# Side-chain substitutions in a minibinder against a Paraliobacillus HTH protein

The target is an HTH cro/C1-type domain-containing protein from Paraliobacillus.

Target sequence: MILNQLPANIKYYRNRNNWTQQQLANELNISRSVIAKWENGDVTPDLHAVVKLSILFNQPIDYLIGIGSKTAHQLSEFQQLYQAKAEEPDVYNNELAEILDYLTKHPMLKEQIQEMQHIPIKKQKAIHRMLKSIIAESKRL

Starting minibinder: SRREEVEAQMDELSALNKQFMKEAEELKQEEGEDEEELEEFVSFSVRIFFILFLLHEQELQQAEAEEAAAAQ

Predicted structure:
């Protein structure tokens, strides 16, 4: 399981911030019982929750998840690349949580984005330029 | 299996990212390339790769849970 280090790390960073389980639950707007289940390993947080924990603890996701599985190693590689390109990590983490929630609710858009990754890089770059122009124009209207 | 399908998708995404980074570096070396625009595009694309990988991880966790339940 990719997230089997997460229970211990949630407890560790919660305690490092001197927070009770109830105080952490309040920050995340969930019940204390859910926090207890996360820390015991009885329930695994979904990715949206992991992103929120990363923001709240000010720790990269790979530190929260730990090292020990193939998918954890792949995630660490992606996160290292993400951080090397991030200019303001805290801003990116908030945007990441919002985007994850949006794409979870819109699976056809997610699939279209995945398909775009198979076209040549110069075409992808042109699409990105077009999207920037569209967004900029919509702000002027 | 569903788990194996998701793992294959994650492996494919990793391979696509490695190819993308190689192509981006090659494009950076081309005469006339706007380095600032390229870095903005690469930063955007890296975010997309990371987001897609995180979504696949959520799907993988669900598939693994389904297999564990079926094995009991």
């Amino acid at each position: 399981m990719i997230l089997n280090q997460l229970p211990a790390n949630i407890k560790y960073y919660r305690n490092r911030n001197n927070w009770t389980q109830q105080q952490l639950a309040n920050e995340l707007n969930i019940s204390r019982s859910v926090i207890a289940k996360w820390e015991n390993g009885d329930v695994t947080p979904d990715l949206h929750a992991v992103v929120k924990l990363s923001i709240l603890f000010n720790q990269p996701i790979d530190y929260l998840i730990g090292i020990g599985s193939k998918t954890a190693h792949q995630l660490s590689e992606f996160q290292q690349l993400y951080q090397a390109k991030a200019e303001e990590p805290d801003v990116y983490n908030n945007e990441l949580a919002e985007i994850l929630d949006y794409l979870t609710k819109h699976p056809m858009l997610k699939e279209q984005i995945q398909e775009m990754q198979h076209i040549p890089i110069k075409k992808q770059k042109a699409i990105h330029r077009m999207l920037k122009s569209i967004i900029a124009e919509s702000k002027r209207l | 299996s569903r788990r194996e399908e998701v793992e294959a998708q994650m492996d494919e995404l990793s391979a696509l990212n490695k190819q993308f980074m190689k192509e981006a570096e090659e494009l950076k070396q081309e005469e006339g390339e706007d380095e600032e625009e390229l870095e903005e595009f690469v930063s955007f694309s890296v975010r997309i790769f990371f987001i897609l990988f995180l979504l696949h991880e959520q799907e993988l966790q669900q598939a693994e849970a389904e297999e564990a339940a079926a094995a009991q």

All structures here are computed rather than measured, so every effect on binding is a prediction.

## Charged margins and helical faces

The first trial gives the binder lysine in place of Leu13, arginine in place of Glu37, asparagine in place of Glu39 and leucine in place of Ile48. The modelled interface deteriorates sharply against the starting design, which remains the reference. No reliable pose emerges. Glu37 forms salt bridges with target Lys125 and Arg129, which arginine would probably repel, whereas the other positions make little or no contact.

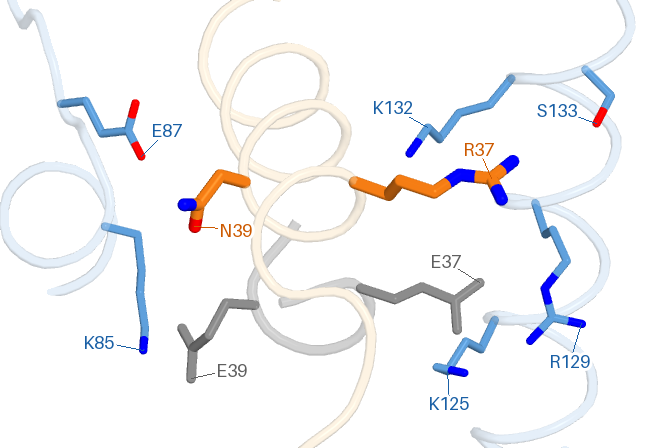
Arg37 and Asn39 overlaid on the earlier pose near target Lys125 and Arg129, with old side chains gray, new ones orange and target residues blue. The close-ups each come from a single predicted structure, whose polar contacts are dashed; the description keeps to bonds found in a majority of the models.

Threonine in place of Glu12, in the first helix, is disfavored by the calculation and leaves the pose uncertain. Glu12 only grazes target His118, so contacts do not explain the result.

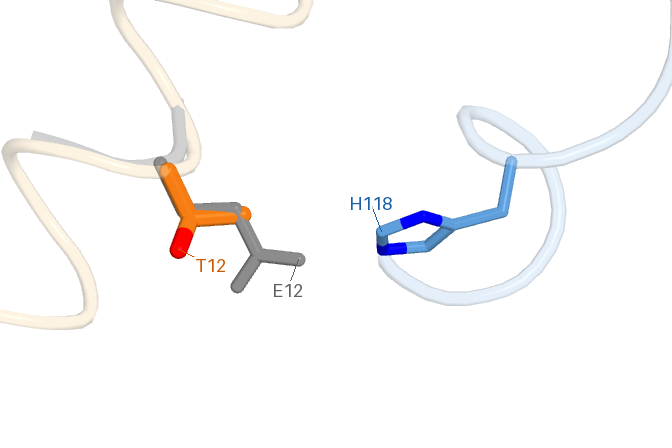
Thr12 overlaid on the earlier pose near target His118.

The next trial alters the second helix, with lysine in place of Glu40, tyrosine in place of both Phe41 and Phe44, and methionine in place of Ile48. It is strongly disfavored, with no dependable pose. Lysine would turn a salt bridge with target Lys132 into a meeting of like charges, while the tyrosines add hydroxyls to rings that rest against target His128.

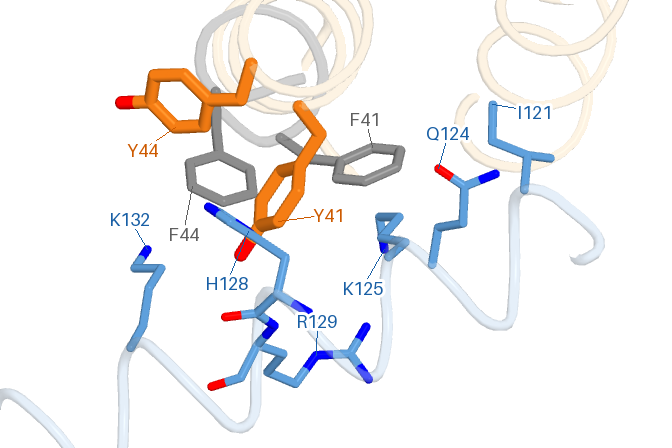
Tyr41 and Tyr44 overlaid on the earlier pose near target Ile121 and His128.

With tyrosine in place of Glu23, aspartate in place of Glu30, histidine in place of Phe53 and isoleucine in place of Glu57, the modelled interface deteriorates greatly. The pose is again unresolved. In the reference, Glu23 lies against target Ile121 and the loop residue Glu30 pairs with target Lys122, which a shorter aspartate may struggle to reach. Positions 53 and 57 have no stable partners there.

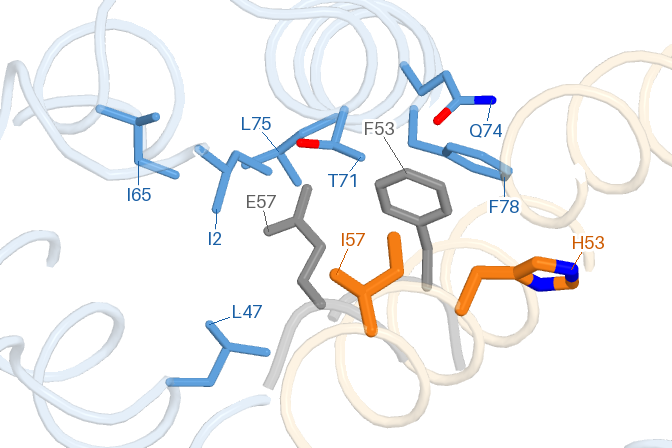
Ile57 and His53 overlaid on the earlier pose near target Ile65, Leu75 and Phe78.

## The hydrophobic face of the second helix

Asparagine in place of Phe50 is disfavored by the calculation. The ring sits among target Ile61, Leu75 and Phe78, while the variant finds no convincing pose. A small polar amide is presumably a poor partner for this nonpolar surface.

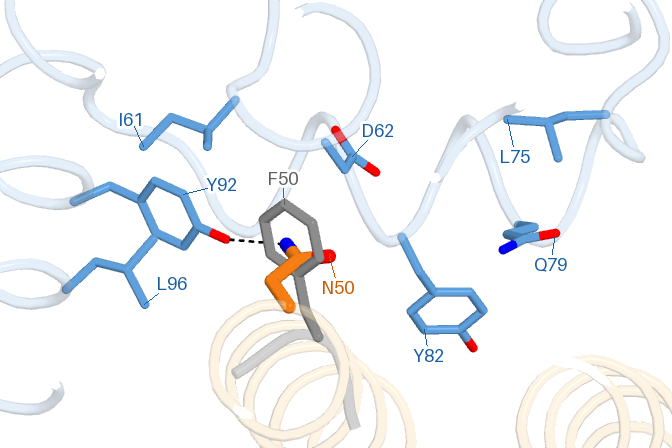
Asn50 near target Ile61, Leu75 and Tyr82.

Another trial combines tyrosine in place of both Leu13 and Ile51, aspartate in place of Val42 and tryptophan in place of Leu54. The modelled interface deteriorates severely, and the binder cannot be placed reliably. Ile51 meets target Leu96 and Ile99, and Leu54 meets target Leu100; large rings may crowd these sites, although neither is tested alone.

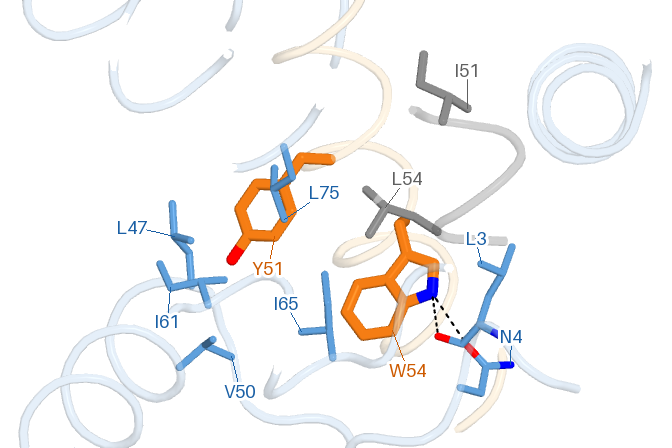
Trp54 and Tyr51 near target Leu47, Ile61 and Leu75.

Leucine in place of Gln58 is favored by the calculation and is carried into a new reference. Glutamine has no persistent partner, whereas leucine nestles against target Leu47 and Ile65, probably extending the buried hydrophobic surface. The pose also shifts: binder Val46 reaches target Lys85, Ile51 reaches target Leu100 and Glu57 reaches target Ile65, while Phe50 leaves target Ile61.

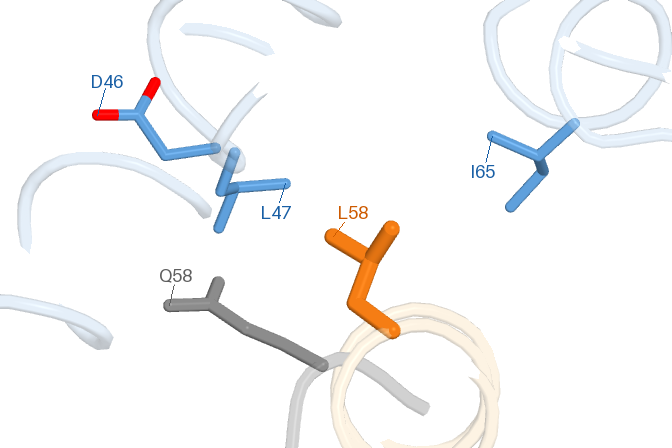
Leu58 with target Asp46, Leu47 and Ile65.

## The surface around target Phe78

Given methionine in place of Leu16, phenylalanine in place of Met21, tyrosine in place of Phe53 and arginine in place of Glu57, the modelled interface deteriorates. Met16 adds a contact with target Gln117, and Phe21 stays on target Leu81. Tyr53 gains hydrogen bonds to target Gln74 and the Thr71 backbone. Arg57 trades target Ile65 and Thr71 for Ile67 and the Gly66 backbone, and binder Asp11 loses its bond to target Gln74. New hydrogen bonds alone evidently do not ensure a better prediction.

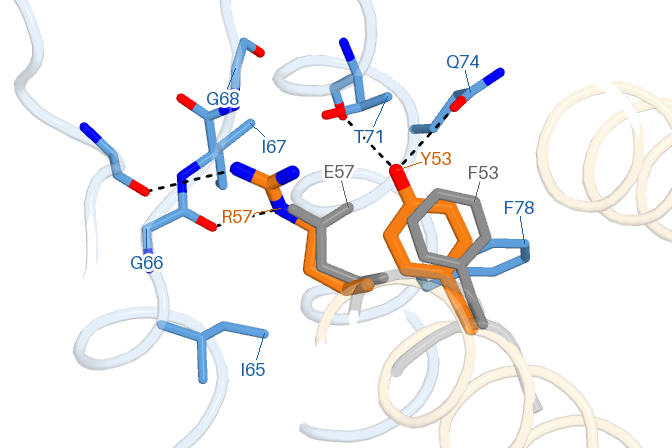
Tyr53 and Arg57 near target Gly66, Ile67, Thr71 and Gln74.

The following trial has glutamine in place of Leu16, arginine in place of Asn17, histidine in place of Phe49 and leucine in place of Glu57. The modelled interface improves, and all four enter the reference. Gln16 and His49 replace packing with hydrogen bonds to target His118 and Gln117, respectively. Arg17 keeps target Phe78, adds Leu81 and forms a salt bridge with Glu77. Leu57 gives up a bond to target Thr71 and lies among Ile65, Ile67 and Leu75. Each side chain appears matched to its neighbours, but their contributions cannot be separated.

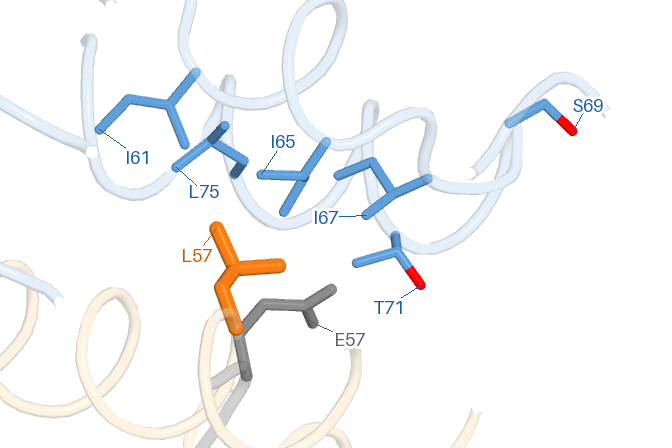
Leu57 with target Ile65, Ile67 and Leu75.

Glutamate in place of both Ser14 and Ser43, leucine in place of Phe53 and methionine in place of Leu54 are together heavily disfavored. Position 14 moves from target Phe78 to Gln74, and position 43 loses its hydrogen bond to the target's Lys85 backbone. Leu53 retains target Leu75 but releases Gln74 and Phe78, while Met54 exchanges target Leu47 and Leu96 for Ile61. Thinner coverage of Phe78 is one plausible cause.

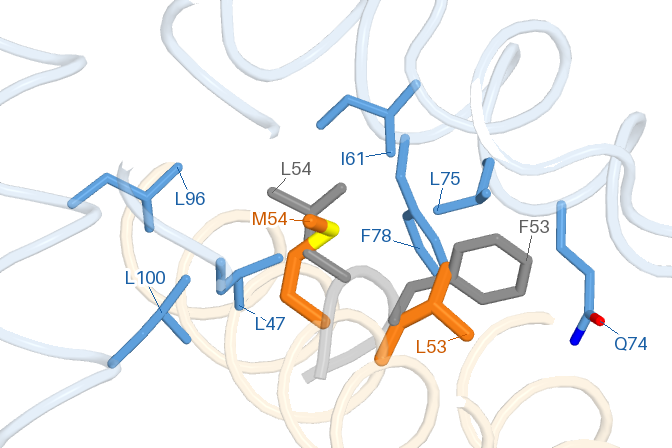
Met54 and Leu53 near target Ile61, Leu75, Phe78 and Leu100.

The binder next receives phenylalanine in place of Leu13, valine in place of Glu30, glycine in place of Glu37 and glutamate in place of Leu38. The modelled interface deteriorates markedly. Phe13 still touches target Phe78, but the salt bridges from positions 30, 33 and 37 to target Lys122, Lys125 and Arg129 disappear. Glu38 pairs with Lys125, apparently without compensating, and glycine may also loosen the helix.

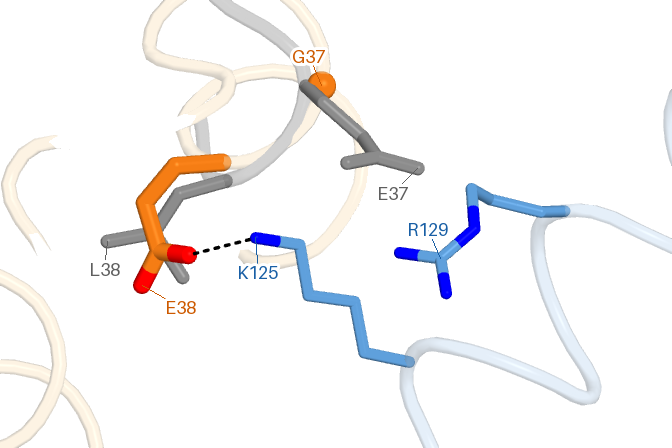
Gly37 and Glu38 near target Lys125 and Arg129.

Tested alone, tyrosine in place of Leu13 is strongly disfavored by the calculation. Leucine rests on target Phe78, whereas tyrosine scarcely reaches it, and binder Ser14 loses that contact too. The site seems to suit a compact aliphatic side chain, consistent with the poor showing of the lysine and phenylalanine variants.

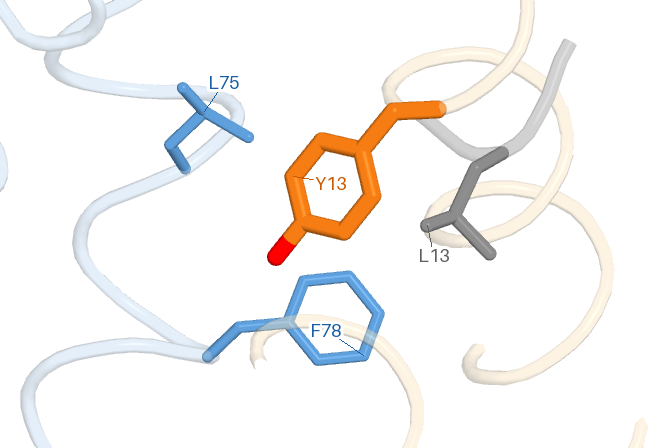
Tyr13 near target Leu75 and Phe78, with the old binder overlaid on the new pose.

With serine in place of Gln16, glutamate in place of Arg17, phenylalanine in place of His49 and isoleucine in place of Gln61, the modelled interface deteriorates. The hydrogen bonds to target His118 and Gln117 vanish, as does the salt bridge to target Glu77, which now faces a like charge. Binder Ile61 gains packing against target Ile65, seemingly too little to offset these losses.

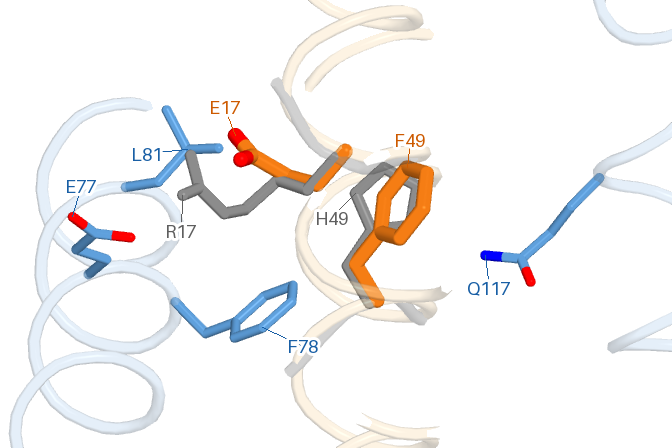
Glu17 and Phe49 near target Glu77, Phe78 and Gln117.

Glutamate in place of Arg17 recurs alongside methionine in place of Phe20, alanine in place of Leu54 and asparagine in place of Gln62. The calculation disfavors this set by a wide margin and yields no trustworthy pose. Besides the charge reversal, it removes the ring beside target Ile121 and most of the side chain touching target Leu47, Leu96 and Leu100, either of which could contribute.

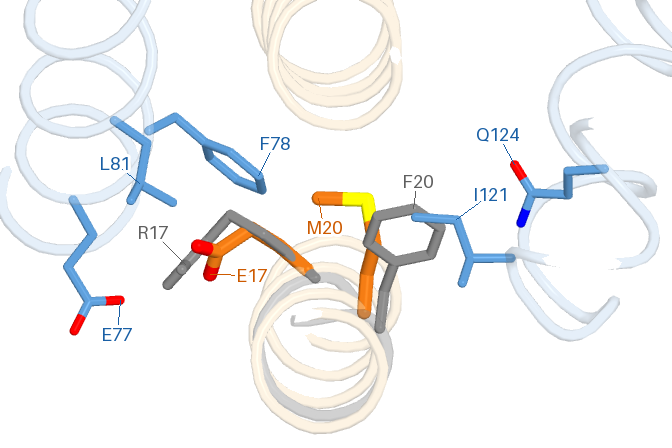
Glu17 and Met20 near target Glu77, Leu81 and Ile121.

## Contacts near target Tyr82, Ile121 and Ile65

Leucine in place of both Phe41 and Phe50, alanine in place of Ser43 and histidine in place of Arg47 leave the modelled interface about level, and the reference stands. Leu41 keeps the ring's partners, and His47 stays against target Tyr82. Ala43 loses the backbone hydrogen bond. Leu50 holds target Phe78 and Tyr82 but releases Gln79, Val91 and Tyr92. Given the asparagine result, hydrophobicity may matter more than aromaticity at position 50.

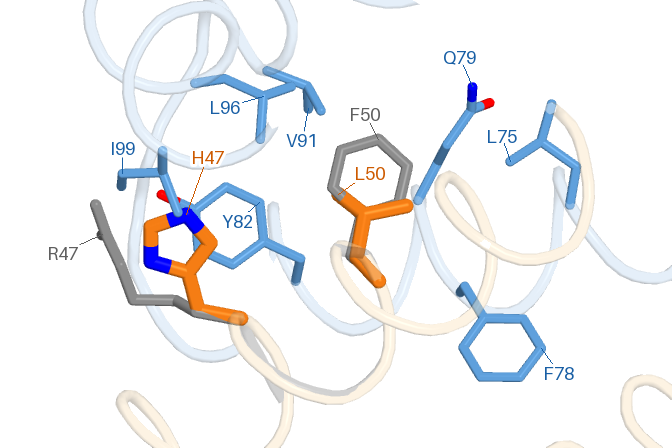
Leu50 and His47 near target Phe78, Tyr82 and Val91.

A further trial uses aspartate in place of both Glu23 and Glu37, alanine in place of Phe41 and isoleucine in place of Leu52. It is disfavored by the calculation. Asp23 hardly reaches target Ile121, and Asp37 keeps only the salt bridge to target Arg129. Ala41 abandons target Ile121, Gln124 and His128, and Ile52 leaves target Ile113 and Gln117. The shorter reach of these side chains probably leaves the surface underfilled.

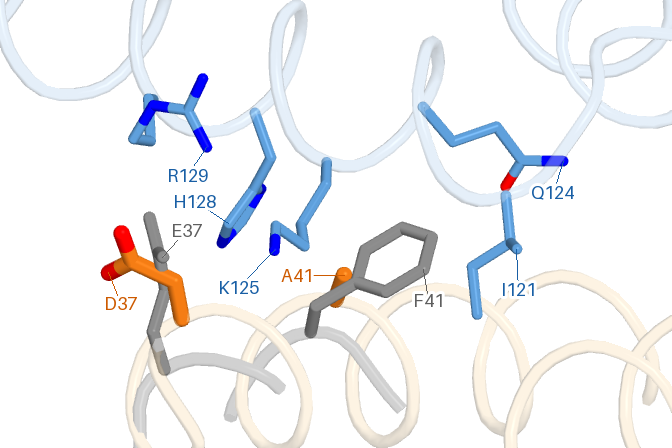
Ala41 and Asp37 near target Ile121, Lys125, His128 and Arg129.

With glutamine in place of Glu23, valine in place of Glu33, alanine in place of Ser43 and leucine in place of Gln61, the modelled interface improves, and the variant becomes the reference. Gln23 stays on target Ile121, while Val33 and Ala43 surrender their polar bonds to target Lys125 and Lys85. Leu61 turns a glancing contact into packing against target Ile2 and Ile65, and binder Arg47 gains a hydrogen bond to target Tyr82. The added packing may outweigh the losses, though no substitution is isolated.

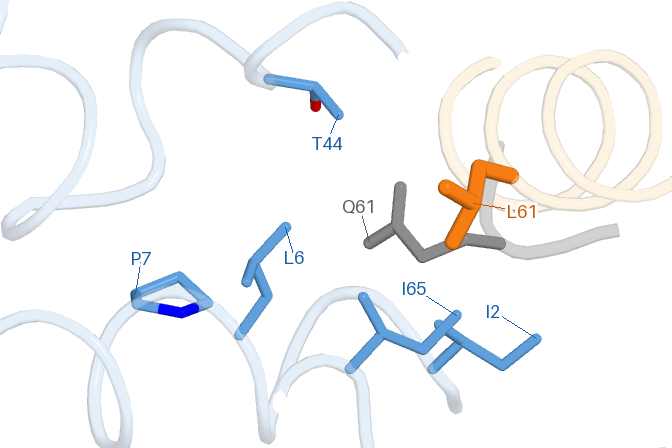
Leu61 with target Ile2 and Ile65.

## What the target asks of a binder

This last reference is the best design overall, with a confidently modelled interface that the calculation strongly favors over the start.

Final minibinder: SRREEVEAQMDELSAQRKQFMKQAEELKQEEGVDEEELEEFVAFSVRIHFILFLLHLLELLQAEAEEAAAAQ

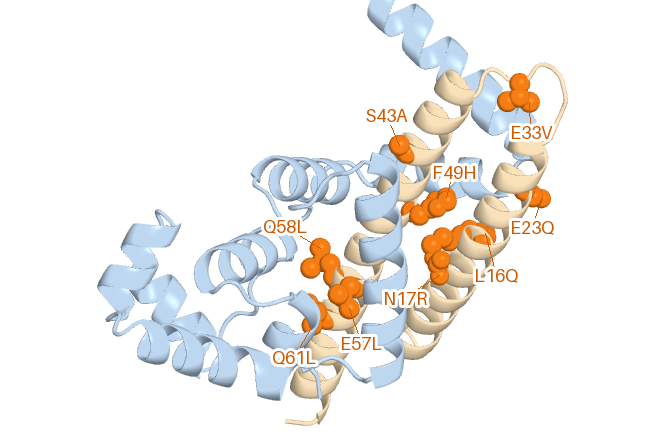
The final complex, with the target pale blue, the binder pale orange and substituted side chains as orange spheres.

The predictions favor a continuous hydrophobic face along the second helix. Binder Phe50, Ile51, Phe53, Leu54 and Leu55 cover the target from Leu75 to Leu103, and leucines at 57, 58 and 61 extend this face toward target Ile65, Leu47 and Ile2. Of the retained substitutions, only Leu58 is tested alone. Leucine suits position 13 beside target Phe78, and position 41 appears to need phenylalanine or leucine.

Around this face, the predictions favor complementary polar groups: Arg17 for target Glu77, Gln16 and His49 for target His118 and Gln117, and glutamates at 30, 37 and 40 for the target's basic stretch from Lys122 to Lys132. They argue against tyrosine at 13, asparagine at 50 and threonine at 12. Less directly, because the evidence comes from combined substitutions, they discourage charge reversals at 17, 37 and 40, alanine at 41 or 54, and large rings at 51 and 54.